Side-chain changes in a minibinder against PTS cellobiose transporter subunit IIA

The starting design is a 63-residue minibinder that lays its first and third helices against a mostly helical face of PTS cellobiose transporter subunit IIA, from Lactobacillales. All structures and binding changes here are computed, not measured at the bench.

Target sequence: MEMKLMEETENELLTVAMQIIIHAGNGRTKAQEAITAAKKMEFAAAKEHLKEAKENILLAHKAQTEVIQNEARGHNYESCLLFTHAQDHLMTITSEVNITRDLIDLFEIVSTR

Starting binder: SVLDKVFEFMLKFIERFLKEGKPTDAQARRYYNELKRIASGLEPGEAQNFLDAFELLVAFFQQ

Co-folded model of the target and the binder:
């Protein structure tokens, strides 16, 4: 019983880590599509891709929040290097998406002068 | 949906090797090839994100 409970807890943590990595990665992919659209001067499409990028980043944050809330309610999860990597991945990609938005905004200003 | 199948496949991998321990390289390669086949119905960037995540899962289990 103790080993089964530990497996279920670790399964949940690995599942959340997987969800964070996937959703953040999809967010980055959408930001890359936004840059591609902006290079073609398709700024409406670029902004739609940025919206999709932010939606994916939000999904990744929601998955992370569930783990944080379970810890606050007394659910103890052992530290997991994959989960730590997932959190780092999410933070890095969130910054990448924000920079991408700013680059596209600047490019639109310069290119429509 | 193809997305549901890909998530279910990765969950099955996690569940199995939490019980059985470290997958062999041959097992990991067979799972990777099947994931690639299932994920081929997704947009290429989305499929690659799943394949990248799977490689991280394999590395976790094989350490």

From binder helix 1, Phe7, Met10, Leu11, Ile14 and Leu18 follow a target helix from Ile22 back to Glu10. From helix 3, Phe50, Ala53, Leu57, Phe60 and Phe61 cover the hydrophobic ridge of target Ile22, Met18 and Leu14, while binder Asn49 makes hydrogen bonds just beyond it. Each step mutates the parent, meaning the best design so far, and is compared with it.

1. Should the binder carry F50K, its predicted affinity falls. Phe50, on helix 3, rests against target Ile22, whereas the lysine variant cannot be placed reliably. A charge is probably unwelcome beside that hydrophobic side chain. The parent stays as it is.

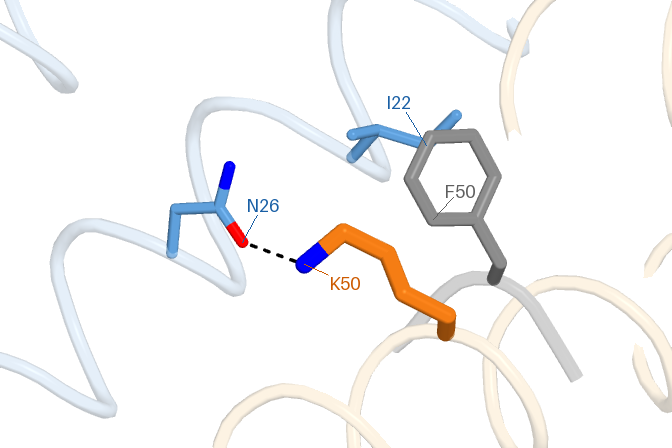
F50K near target Ile22 and Asn26, with the old side chain gray, the new one orange and target residues blue. Here and below, any dashes link polar atoms that lie close in one sampled model; the text counts only contacts that most of the models share.

2. Carrying L11K, the binder is expected to attach more firmly. Leu11, on helix 1, sits against target Thr15; the lysine only grazes Thr15 and Asn11. No new bond explains the gain, though a flexible, charged side chain may suit these polar neighbours better than leucine does. L11K is carried forward.

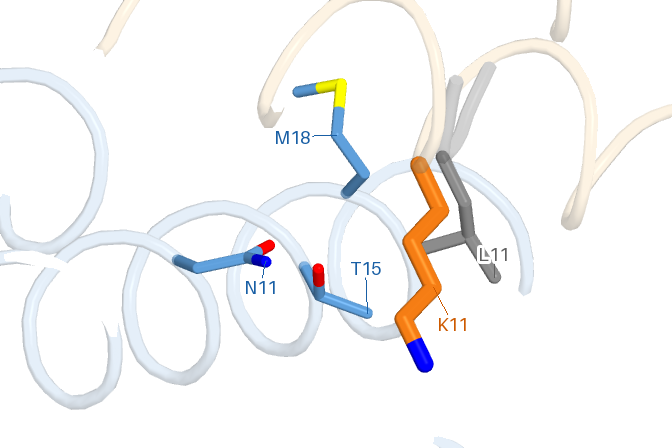
L11K beside target Asn11, Thr15 and Met18.

3. The way I read the prediction, F60Y is a large gain for binding. Phe60, near the end of helix 3, contacts target Leu14, Cys80 and Leu82. Tyrosine gives up Cys80, keeps both leucines, and lies against target Glu10, hydrogen-bonding to it. The likely advantage is that the ring still covers hydrophobic surface while its hydroxyl finds a polar partner. F60Y joins the parent.

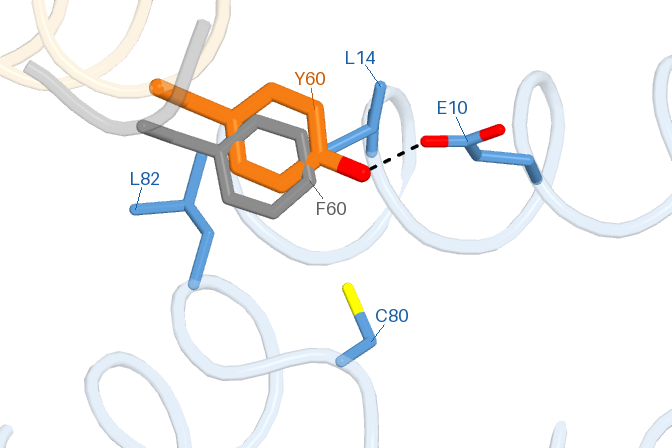
F60Y among target Glu10, Leu14, Cys80 and Leu82.

4. In sum, I14M is a large predicted setback. On helix 1, Ile14 meets target Asn11 and Leu14. Methionine keeps Leu14 but trades Asn11 for Thr15, and binder Leu18 loses target Glu7. I suspect the compact, branched isoleucine seats this helix better than a longer, floppier chain. Ile14 stays.

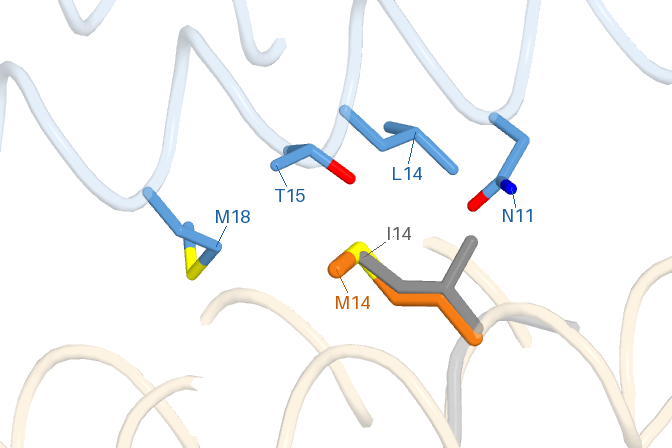
I14M with target Asn11, Leu14, Thr15 and Met18.

5. What L57R does to modelled binding is reduce it sharply. Leu57, on helix 3, lies against target Met18 in the middle of the ridge. The variant has no trustworthy pose from which to read contacts, but burying a long, charged side chain here would presumably be costly. The mutation is dropped.

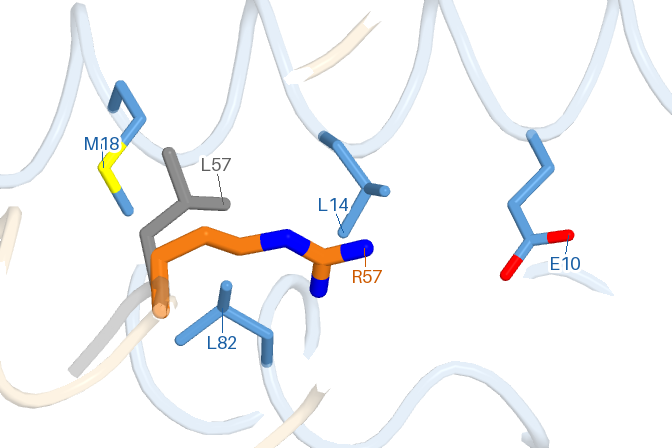
L57R laid onto the parent's pose, with target Glu10, Leu14, Met18 and Leu82.

6. Grafting F61Y onto the parent greatly loosens its predicted grip. Phe61, on helix 3, leans on target Leu14, which the tyrosine hardly reaches; binder Leu18 picks up that leucine and loses target Glu7. Unlike the hydroxyl at position 60, this one gains no hydrogen bond to the target and may simply displace the ring. Phe61 is retained.

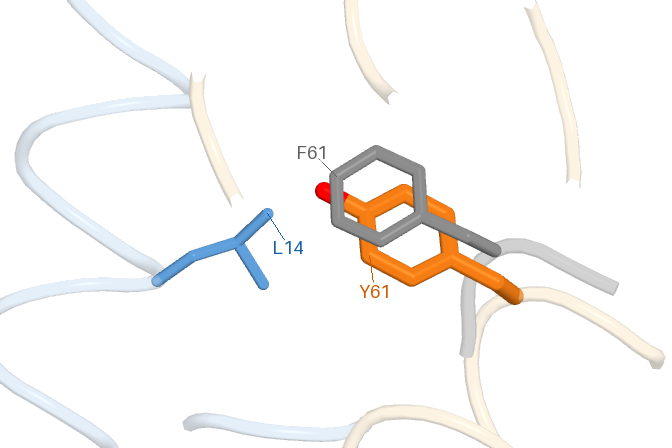
F61Y next to target Leu14.

7. Should the binder carry A53R, its computed affinity falls steeply. Ala53 holds its methyl group against target Ile22 from helix 3, and with arginine no dependable arrangement emerges. The helices probably approach too closely here for something so large and charged. The parent keeps alanine.

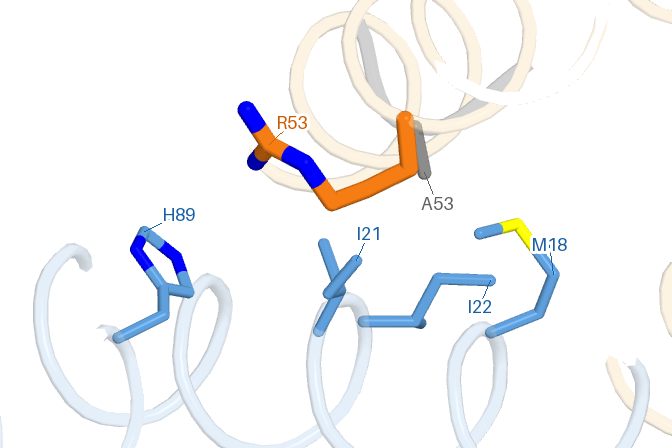
A53R laid onto the parent's pose, with target Met18, Ile21, Ile22 and His89.

8. Carrying F7I, the binder is predicted to attach about as firmly as before. Phe7, on helix 1, spans target Gln19, Ile22 and His23; isoleucine keeps only Gln19. Binder Asn49 moves a hydrogen bond from the backbone of target Gly25 to that of Ile22, and binder Leu56 gains target Ile21, while binder Leu18 and Glu46 lose target Glu7 and Asn26, respectively. The interface seems able to adjust around the smaller residue, but F7I is not adopted.

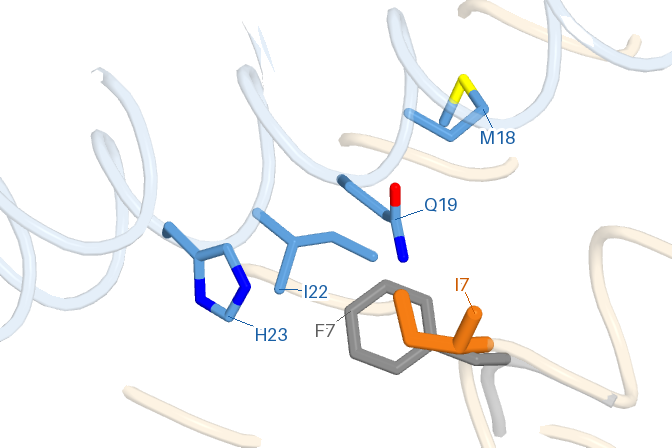
F7I facing target Met18, Gln19, Ile22 and His23.

9. As I see it, E15H is a loss for predicted binding. Glutamate and histidine alike only brush target Asn11 from helix 1. Binder Lys11 gains target Thr15, and binder Leu18 exchanges target Glu7 for Leu14. These shifts do not clearly explain the loss. Glu15 remains.

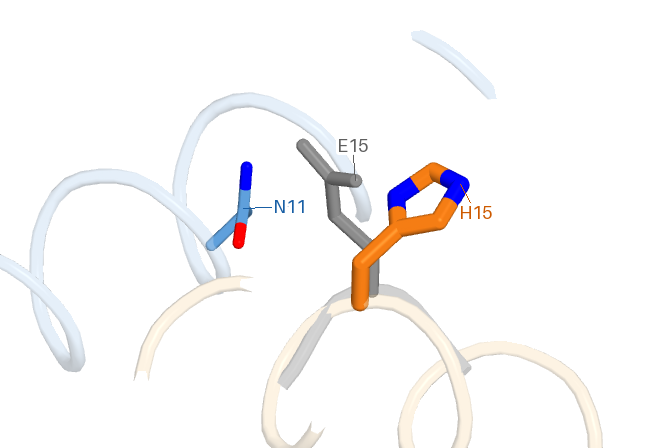
E15H near target Asn11.

10. The verdict on L57V is a predicted setback. Valine gives up leucine's contact with target Met18 and only skims Leu82, which binder Tyr60 also loses. Binder Phe7 and Lys11 gain target Met18 and Thr15, respectively, apparently without making up the difference. Valine is probably too short to fill the space, so Leu57 stays.

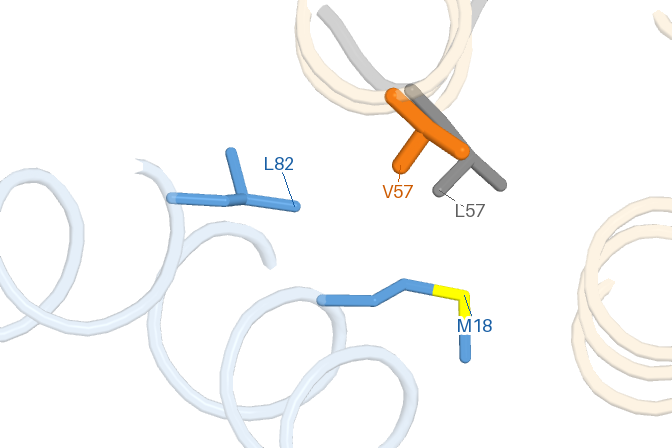
L57V with target Met18 and Leu82.

11. What F50A does to modelled binding is improve it greatly. The phenylalanine lies against target Ile22, which alanine scarcely touches, so contacts alone do not explain this. Perhaps the ring crowds the interface, and a small, helix-favoring residue lets helix 3 settle. That would fit step 1, since lysine is still bulky and adds a charge. F50A is carried forward with L11K and F60Y.

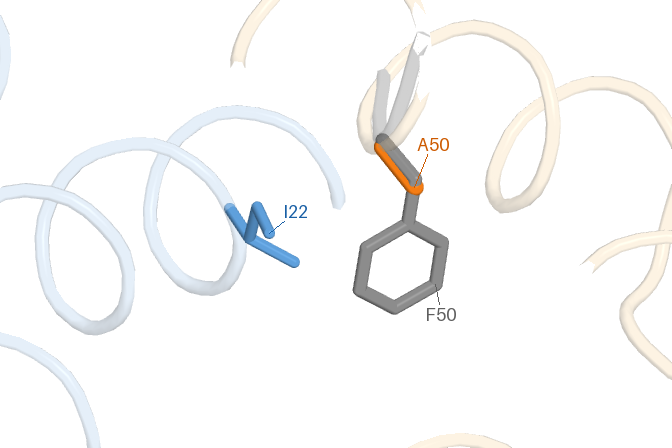
F50A beside target Ile22.

12. Grafting M10Y onto the parent leaves its predicted grip essentially unchanged. Met10, on helix 1, contacts target Met18. Tyrosine keeps that contact and adds Ile22, while binder Ile14 loses target Thr15. There seems to be room for a ring but no net reward, and the parent keeps methionine.

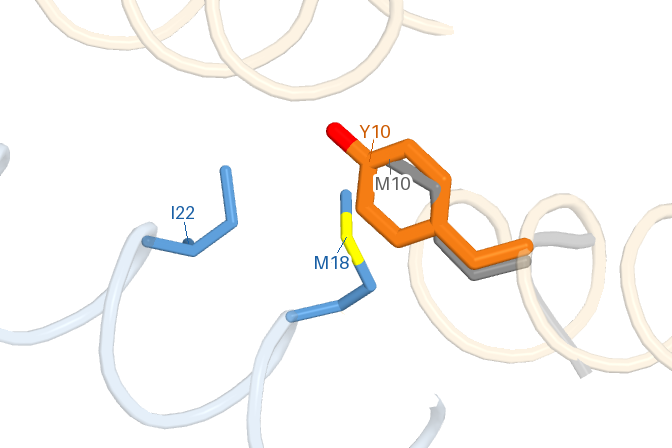
M10Y facing target Met18 and Ile22.

13. Should the binder carry N49V, its expected affinity holds about steady. Asn49, on helix 3, sits against target Gly25 and hydrogen-bonds to its backbone, as well as to Asn26 and Thr29. Valine loses those bonds and nestles against Ile22 and Gly25. Hydrogen bonds at an interface edge compete with water, so nonpolar contact may be a fair exchange. Asn49 is retained.

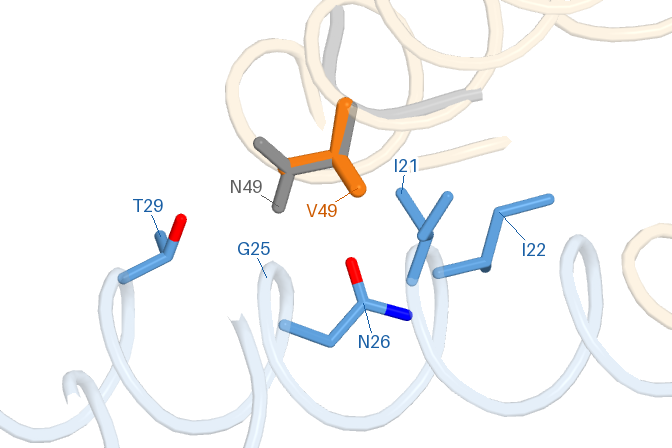
N49V among target Ile21, Ile22, Gly25, Asn26 and Thr29.

14. Carrying L57V, now on the parent with Ala50, the binder is again predicted to attach less firmly. Leucine's close contact with target Met18 gives way to glancing ones with Met18 and Leu82. Binder Phe7 gains target Met18, binder Ala53 and Leu56 gain target Ile21, and binder Ile14 loses target Thr15. The neighbours still seem unable to replace leucine's reach, and the mutation is dropped.

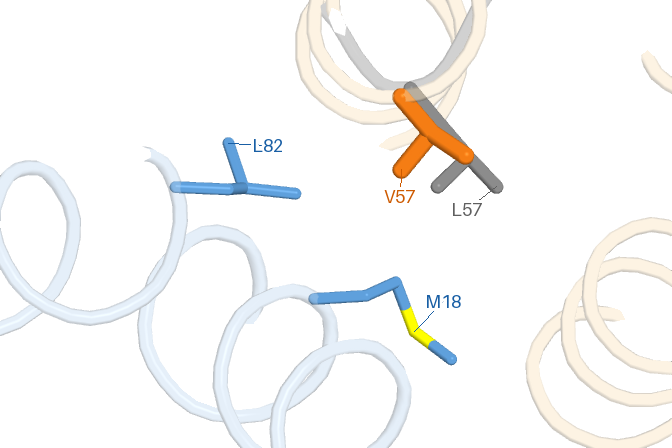
L57V near target Met18 and Leu82.

15. To my eye, M10I is a non-event for computed binding. Isoleucine rests on target Met18 as methionine does, and binder Ala53 picks up target Ile21. Together with the tyrosine result, this suggests that position 10 accepts hydrophobic bulk in several shapes. The parent is unchanged.

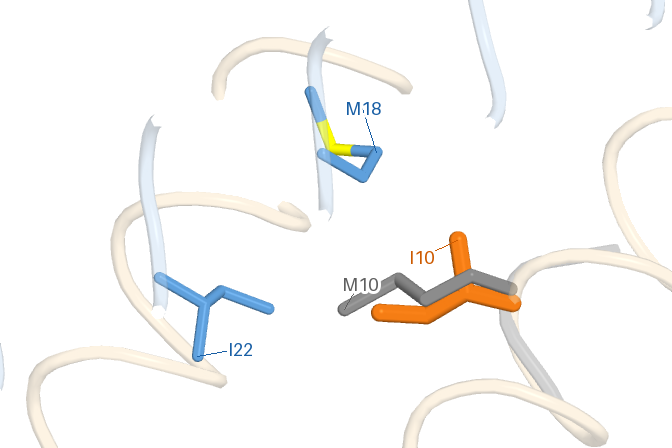
M10I beside target Met18 and Ile22.

16. In sum, E15T is predicted to be a neutral change. Where glutamate only grazes target Asn11, threonine hydrogen-bonds to it. Binder Lys11 also bonds to that asparagine and settles against target Thr15. The new bonds may do little more than replace those made with water, and E15T is not kept.

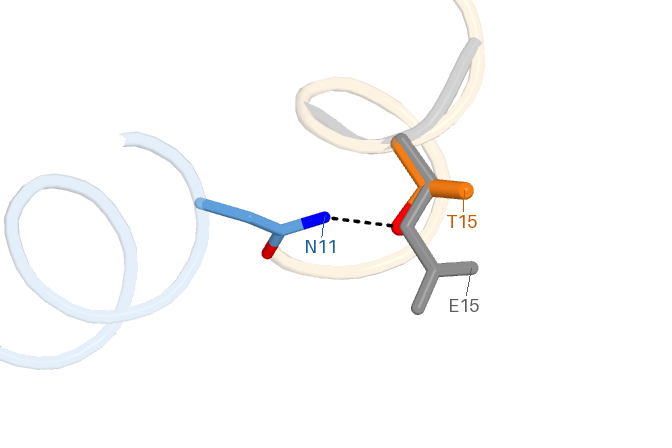
E15T next to target Asn11.

The best design of the series is the one from step 11, which combines L11K, F60Y and F50A. It is predicted to bind far better than the start, with a confidently modelled interface.

Final binder: SVLDKVFEFMKKFIERFLKEGKPTDAQARRYYNELKRIASGLEPGEAQNALDAFELLVAYFQQ

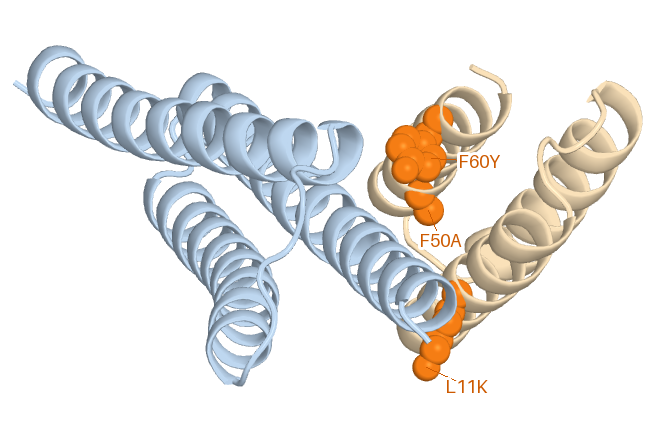
The whole final complex, with the target pale blue, the binder pale orange and side chains that differ from the start as orange spheres.

For this target, the predictions favor close hydrophobic cover of its Leu14, Met18 and Ile22 ridge. On the binder, that means branched Ile14 and aromatic Phe61 against target Leu14, the full reach of Leu57 against target Met18, and small residues at positions 50 and 53 beside target Ile22. Where the ridge meets polar surface, they favor binder Tyr60, which pairs ring packing with a hydrogen bond to target Glu10, and lysine over leucine at binder position 11.

Binder positions 7, 10 and 49 tolerate the replacements tried, and position 15 accepts threonine but fares worse with histidine. The predictions argue against long, charged side chains at binder positions 50, 53 and 57, and against even the conservative swaps to methionine at 14, valine at 57 and tyrosine at 61. Fit along the ridge appears to matter more than simply adding contacts.